# Changing a nanobody against Ferredoxin-1, side chain by side chain

The surface of Ferredoxin-1 covered by this nanobody consisted mainly of a helix bearing both acidic and hydrophobic side chains, together with the nearby C-terminal end of the protein.

Target sequence: MAFVVTDNCIKCKYTDCVEVCPVDCFYEGPNFLVIHPDECIDCALCEPECPAQAIFSEDEVPEDMQEFIQLNAELAEVWPNITEKKDPLPDAEDWDGVKGKLQHLER

Starting nanobody: EVKLVESGGGLVQPGGSLRLSCAASGSTSGIKIMGWYRQTPGKQRDLVADILSETLMLYGDSVKGRFTISRDNTKNTVYLQMNSLKPEDTAVYYCYGLARGGPIYWGQGTQVTVSS

The two are predicted to dock like this:
């Protein structure tokens, strides 16, 4: 069972979660983060650290966000590894809590 | 190292159909994701569709149900079938490819015009 980054991370990219991951299984795009499902060790340390509350255990991903499970797996294969916390995106607070941001995902 | 060439654009009447093709050549084995964006004057490029895997395709909200993306890995070619075309679909359509850890590759674009 792996953890999954979901919709609210898009355009926020707080990265607090990156700092607590013991296996560095996060990968970054321009405005989103993903977790590599095969590298994740199920430690759950990242979930409470996300200010956007965007990280869920795979079994707990809401029904309307199930596509993020496979999206994390696919993007983790192409995006670069991120191992250190960075500043949130400039407009993170404006986008935090906005729904349906998948259409805004930058590749 | 990678070159993307679009074809299939043109002028079509509303309600019509077009099929776009984008052939990748060069060092294509690293390209994992392929798809299409479109751009109208004065606007940013918008996602039309892409294929992230054999089972994961994403579509822009305005084209869901009308457009279908497919990929032939043996030919390194991605296709966009556009049905029920509307004047608002008028744009330059760009093929793109994303390689592992690498840059995004863009085609030169092909014009699609939907007009009487």

All structures and binding effects described here were predicted by computation, and none was measured in a laboratory. Residues are numbered sequentially along each chain, not by an antibody scheme. Each variant was made from, and compared with, the parent sequence, meaning the best design up to that point.

## Arg100Trp

Arg100, in the binder's CDR3, lay against the target's Glu77, forming a salt bridge with its side chain and a hydrogen bond with its backbone. Predicted affinity decreased when tryptophan took its place. The variant could not be placed on the target with confidence. The lost charge pairing, the bulk of the rigid indole ring, or both may have been responsible.

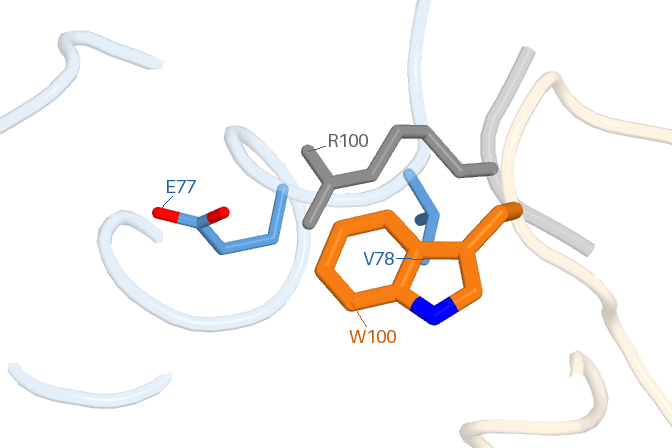
Arg100Trp beside the target's Glu77 and Val78, with the old side chain gray, the new one orange and target residues blue. These views use one predicted model apiece and draw its polar contacts as dashes; a bond that most other predictions lack is treated as absent in the text.

## Thr55Asp

In CDR2, the binder's Thr55 made a hydrogen bond to the target's Gln70. With aspartate there, predicted affinity was essentially unchanged, and the parent sequence stayed. Asp55 only grazed Gln70, which suggested that the hydrogen bond had contributed little.

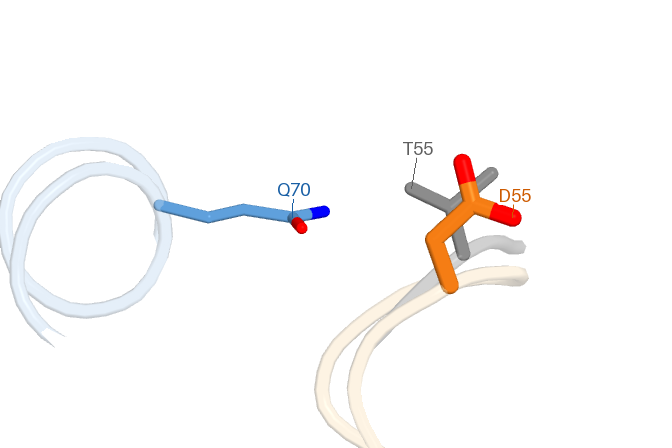
Thr55Asp with the target's Gln70.

## Asp50Thr, Leu52Ser and Ile104Leu

The binder's Asp50 formed a salt bridge with the target's Arg107, Leu52 rested on the target's Glu74 and Leu75, and Ile104 just reached Arg107. Changing them to threonine, serine and leucine decreased predicted affinity sharply, and no reliable binding mode emerged. Removing a charge pair and a hydrophobic contact together was probably costly, though the shares could not be separated.

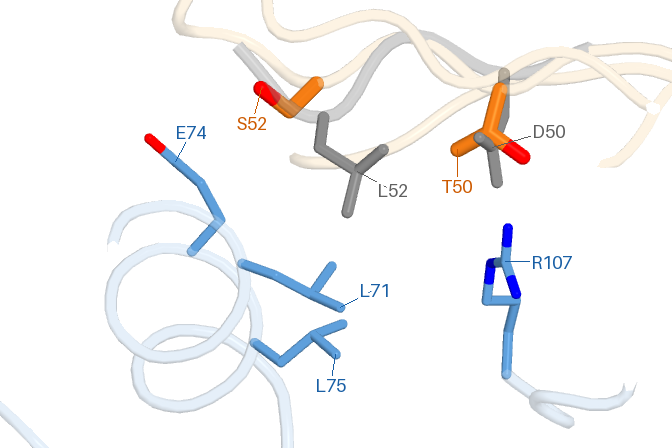
Leu52Ser and Asp50Thr, overlaid on the parent's pose, with the target's Leu71, Glu74, Leu75 and Arg107.

## Thr28Tyr, Leu52Ile and Thr55Asp

The binder's Thr28, in CDR1, had no lasting contact with the target, while Leu52 touched Glu74 and Leu75 and Thr55 bonded to Gln70. Tyrosine, isoleucine and aspartate at these positions left predicted affinity about level, so none was kept. Tyr28 also made no lasting contact, and Asp55 again brushed Gln70. Ile52 lay against the target's Leu71 and Glu74, so a hydrophobic side chain of similar size apparently could serve here.

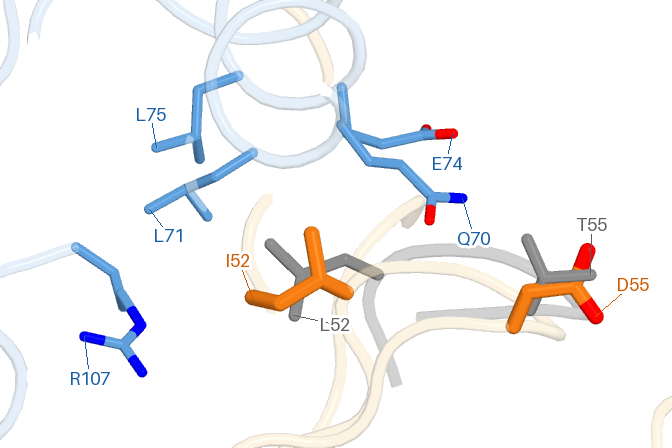
Leu52Ile and Thr55Asp with the target's Gln70, Leu71, Glu74, Leu75 and Arg107.

## Leu52Gly, Leu56Ile and Leu98Phe

These binder leucines were spread along the target helix: Leu52 on Glu74 and Leu75, Leu56 on Gln70 and Leu71, and Leu98 on Val78. A large decrease in predicted affinity followed their change to glycine, isoleucine and phenylalanine. The modelled complex was too uncertain to read. Glycine may have left a hollow at position 52, but either reshaped side chain could also have fitted poorly.

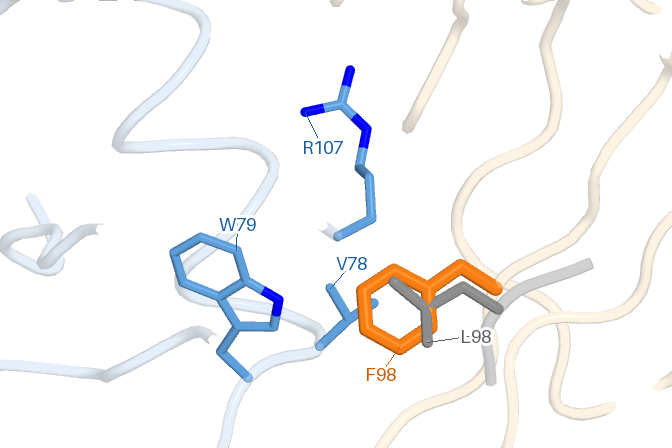
Leu98Phe with the target's Val78, Trp79 and Arg107.

## Ile33Met and Leu56Ser

Ile33, in the binder's CDR1, touched the target's Val78, and Leu56 covered Gln70 and Leu71. The variant with methionine and serine showed a steep decrease in predicted affinity and had no dependable pose. A small, polar serine would be a poor cover for the target's Leu71, although the methionine may have contributed too.

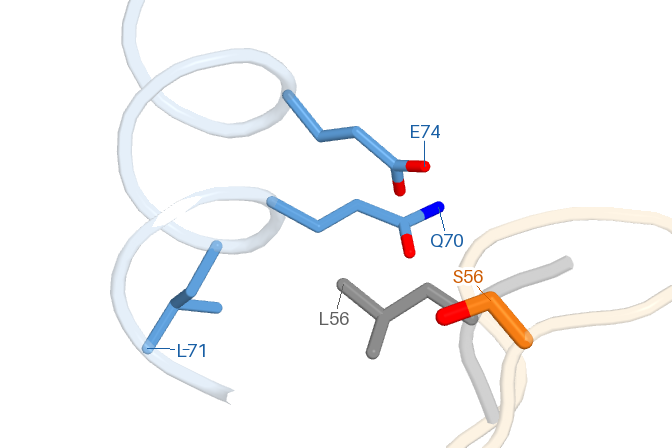
Leu56Ser with the target's Gln70, Leu71 and Glu74.

## Ile104Met

The binder's Ile104, in CDR3, made only glancing contact with the target's Arg107. Methionine increased predicted affinity, and this variant became the parent sequence.

Met104 lay properly against Arg107. Arginine has a hydrocarbon stem beneath its charged tip, and the longer, more flexible methionine probably reached this side chain more easily. Elsewhere in the loop, the binder's Gly102 gained a backbone-to-backbone hydrogen bond with the target's Val78, while Arg100 lost its bond to the Glu77 backbone.

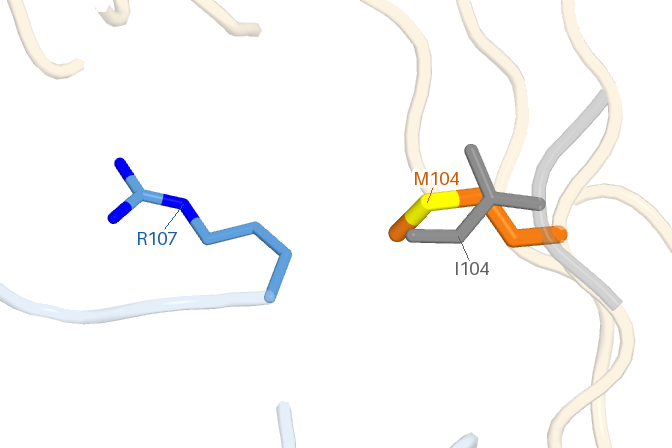
Ile104Met with the target's Arg107.

## Ile33Tyr and Gly101Tyr

In the new parent, the binder's Ile33 lightly touched the target's Leu75 and Val78, and the Gly101 backbone was hydrogen-bonded to that of Val78. Tyrosine at both positions caused predicted affinity to decrease greatly. No convincing complex was found. A glycine so close to the target's backbone may have had no room for a ring, but the effect of Tyr33 was not separated out.

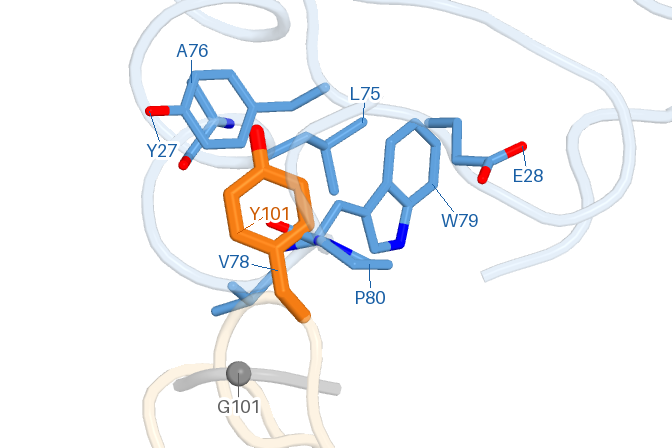
Gly101Tyr, overlaid on the parent's pose, with target residues including Leu75, Val78, Trp79 and Pro80.

## Tyr96Phe

The binder's Tyr96 leaned on the target's Arg107, and changing it to phenylalanine removed only its hydroxyl group. Predicted affinity decreased. Phe96 still leaned on Arg107, so the contacts did not explain the loss.

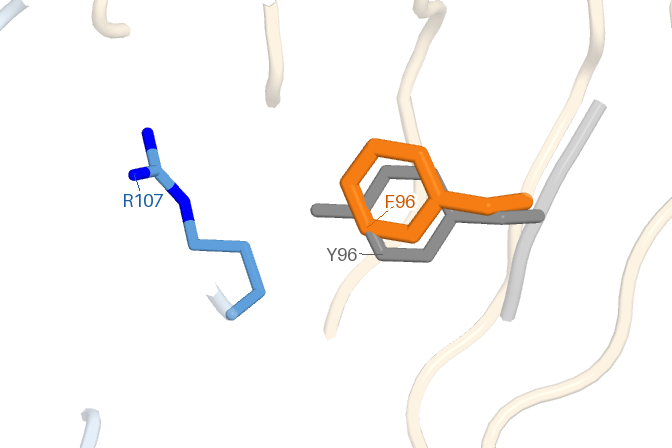
Tyr96Phe with the target's Arg107.

## Ile33Tyr, Leu58Phe and Leu98Ile

The binder's Ile33 skimmed the target's Leu75 and Val78, Leu58 met the target's Leu102, and Leu98 touched both Val78 and Arg107. With tyrosine, phenylalanine and isoleucine in their places, predicted affinity decreased heavily and the binding geometry was unresolved. All the new side chains could offer hydrophobic surface, so size or shape was the likelier problem.

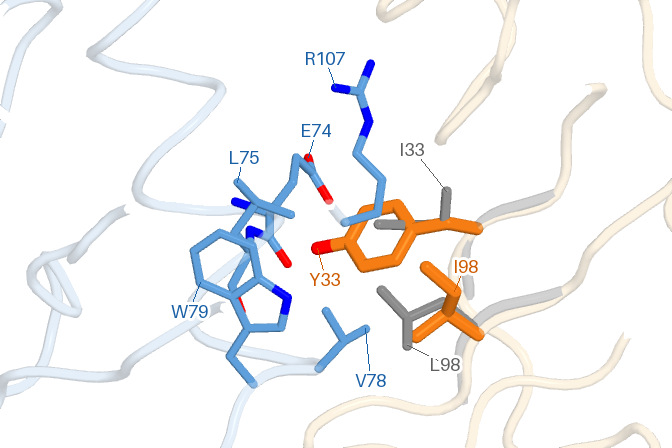
Ile33Tyr and Leu98Ile, overlaid on the parent's pose, with the target's Glu74, Leu75, Val78, Trp79 and Arg107.

## Leu52Asp

Here the binder's Leu52, which sat on the target's Glu74 and Leu75, was changed alone. Aspartate produced a large decrease in predicted affinity, with no trustworthy pose. It probably both removed cover from Leu75 and brought a negative charge near Glu74. Together with the serine, glycine and isoleucine variants, this suggested that position 52 needed a sizeable nonpolar surface.

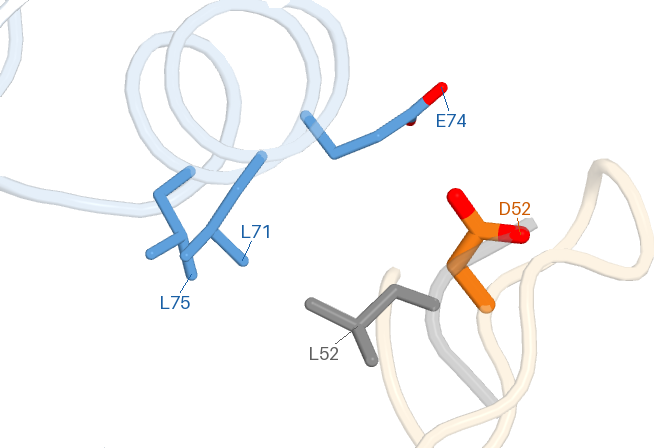
Leu52Asp, overlaid on the parent's pose, with the target's Leu71, Glu74 and Leu75.

## Ile33Leu, Ser53Ile and Leu98Gly

The binder's Ser53 hydrogen-bonded to the target's Gln70 and lay against Glu74. Ile33 was at the edge of Leu75 and Val78, and Leu98 spanned Val78 and Arg107. Predicted affinity decreased markedly for the variant with Leu33, Ile53 and Gly98, whose position on the target remained uncertain. Losing the serine hydroxyl and the entire side chain at position 98 were both plausible causes.

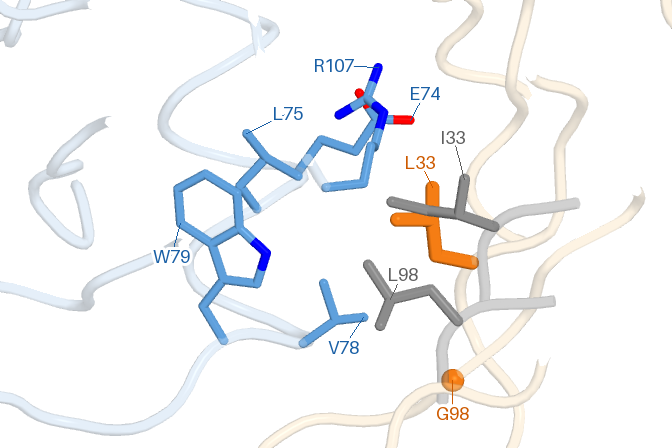
Ile33Leu and Leu98Gly with the target's Glu74, Leu75, Val78, Trp79 and Arg107.

## Leu56Phe and Arg100Leu

The binder's Leu56 lay over the target's Gln70 and Leu71, and Arg100 still had its salt bridge to Glu77. Phenylalanine and leucine together increased predicted affinity, and both joined Met104 in the parent sequence.

Phe56 covered the same target residues, perhaps more fully with its broad ring, while Leu100 only brushed Glu77 and Val78. The gain came even though the Arg100 salt bridge disappeared, as did the binder's Lys32 salt bridge to Glu74, its contact with Glu77, and the Ser53 bond to Gln70. Those interactions were evidently dispensable in this setting.

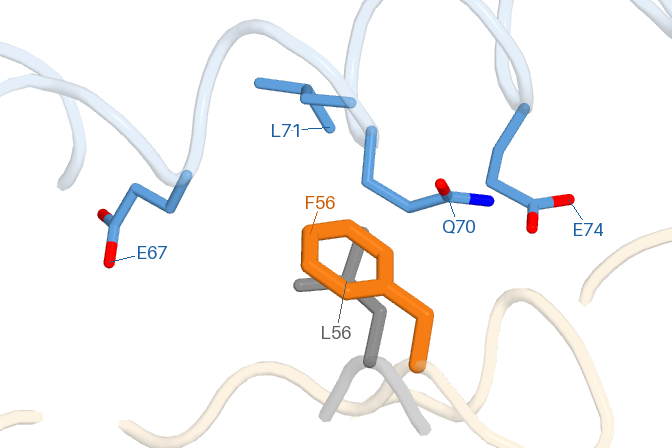
Leu56Phe with the target's Glu67, Gln70, Leu71 and Glu74.

## Ser53Met and Leu98Trp

The binder's Ser53 now hydrogen-bonded to the target's Glu74, and Leu98 remained against Val78 and Arg107. Methionine and tryptophan brought a large decrease in predicted affinity and left no credible pose. Methionine could not replace the hydroxyl's bond, and tryptophan may have been too bulky. Every variant that altered Leu98 had fared badly, though each also carried other changes.

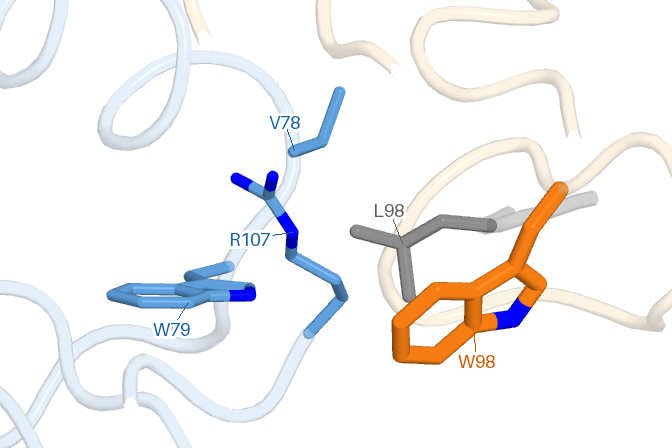
Leu98Trp with the target's Val78, Trp79 and Arg107.

## Asp50Asn

The binder's Asp50 was paired with the target's Arg107, and asparagine offered nearly the same shape without the charge. Predicted affinity decreased drastically, and the complex could no longer be modelled with confidence. Because this change was made alone, it strongly suggested that the salt bridge anchored the interface.

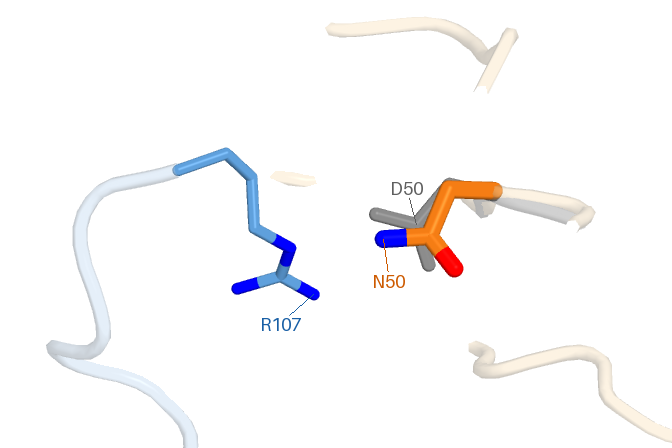
Asp50Asn, overlaid on the parent's pose, with the target's Arg107.

## Phe56Leu

This change returned the binder's Phe56, resting on the target's Gln70 and Leu71, to the original leucine. The result was a large decrease in predicted affinity.

Leu56 touched the same target residues, but other contacts shifted. The binder's Lys32 regained its salt bridge to Glu74 and its contact with Glu77, whereas Ser53 lost its bond to Glu74, and Tyr96 and Leu98 lost their packing against Arg107. The ring may therefore have helped seat the whole nanobody. It probably also accounted for the earlier gain, since Leu100 was still present here.

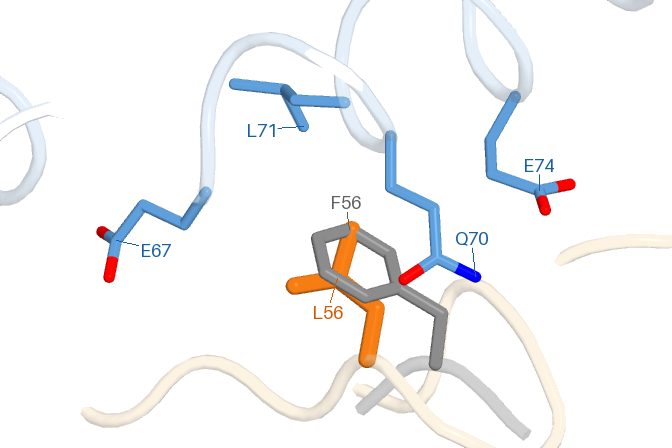
Phe56Leu with the target's Glu67, Gln70, Leu71 and Glu74.

## Lys32Tyr, Asp50Glu and Tyr96Gln

The binder's Lys32 touched the target's Val78, while Asp50 and Tyr96 both engaged Arg107. Changing them to tyrosine, glutamate and glutamine decreased predicted affinity severely.

Tyr32 kept the Val78 contact, Glu50 kept the salt bridge, and the binder's Gly102 gained a backbone bond to Val78. However, Gln96 hardly reached Arg107, the binder's framework residue Leu47 lost its packing there, and Leu52 came away from the target's Leu75. A salt bridge was apparently not enough when the surrounding packing loosened.

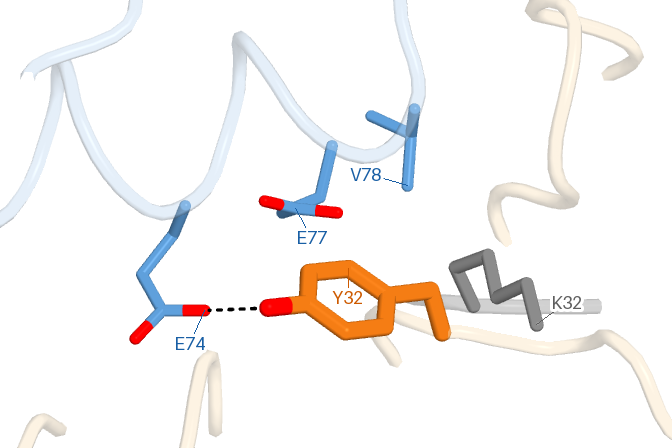
Lys32Tyr with the target's Glu74, Glu77 and Val78.

## Leu52Tyr, Phe56Leu and Pro103Ile

The binder's Leu52 lay on the target's Glu74 and Leu75, Phe56 lay on Gln70 and Leu71, and Pro103 had no persistent target contact. With tyrosine, leucine and isoleucine at these positions, predicted affinity increased, and all were carried forward.

Tyr52 extended across the target's Leu71, Glu74 and Leu75 and hydrogen-bonded to Arg107, linking the helix to the C-terminus. Leu56 stayed on Gln70 and Leu71, and Ile103 made no lasting contact. The binder's Ser53 switched its hydrogen bond from Glu74 to Gln70, Thr55 also bonded to Gln70, and Leu58 gained contact with the target's Leu102.

Since Phe56Leu alone had been harmful, the other changes must have more than offset it. The contacts pointed to Tyr52, although an effect of Ile103 on the shape of CDR3 could not be excluded.

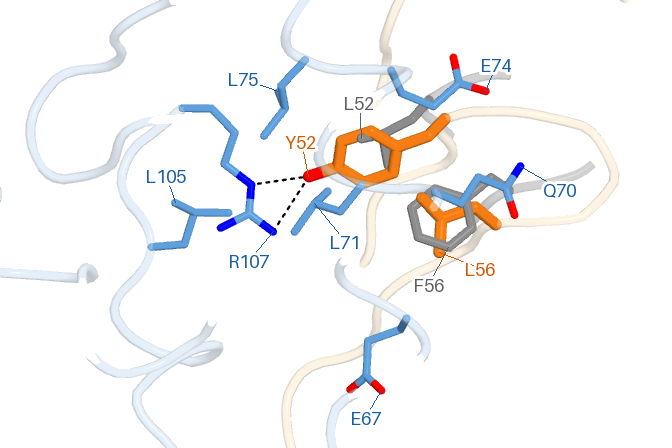
Leu52Tyr and Phe56Leu with target residues including Gln70, Leu71, Glu74, Leu75 and Arg107.

## The resulting nanobody

This last variant was the best overall, with a confidently modelled interface and a large increase in predicted affinity over the start. Its net changes were Leu52Tyr, Arg100Leu, Pro103Ile and Ile104Met.

Final nanobody: EVKLVESGGGLVQPGGSLRLSCAASGSTSGIKIMGWYRQTPGKQRDLVADIYSETLMLYGDSVKGRFTISRDNTKNTVYLQMNSLKPEDTAVYYCYGLALGGIMYWGQGTQVTVSS

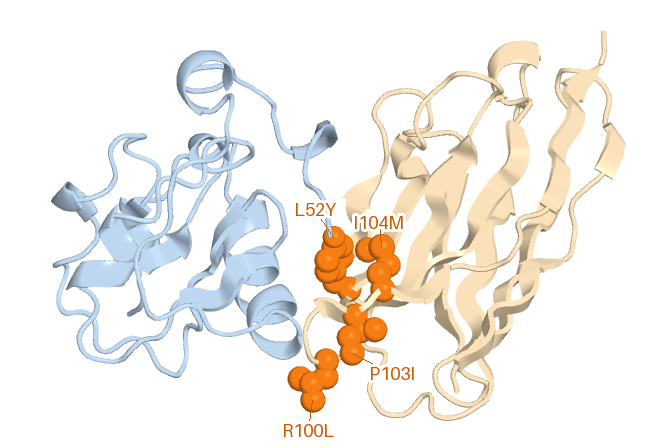
The final complex, with the target pale blue, the binder pale orange and side chains that differ from the start as orange spheres.

## What Ferredoxin-1 wanted from a binder

At the target's Arg107, the predictions favored a negative charge surrounded by close packing. The binder's Asp50 supplied the charge, with Leu47, Leu98 and Met104 against the arginine. Tyrosine was preferred to phenylalanine at binder position 96, for reasons the contacts did not reveal.

Along the target helix, the predictions favored substantial nonpolar cover for Leu71 and Leu75. The best design used tyrosine at binder position 52, which also bonded to Arg107, backed by Leu56 and Leu58. Phenylalanine was better at position 56 while position 52 was leucine. Small hydroxyl side chains at 53 and 55 suited the target's Gln70, though the bond from 55 seemed optional. At the target's Val78, the favored arrangement was packing from the binder's Lys32 and Leu98, with backbone bonds from Gly101 and Gly102.

The clearest things to avoid, according to the predictions, were a neutral residue at binder position 50, an acid at 52 and tryptophan at 100. Evidence from combined changes also argued against very small side chains at 52 and 56, and against replacing Ile33, Ser53, Leu98 or Gly101.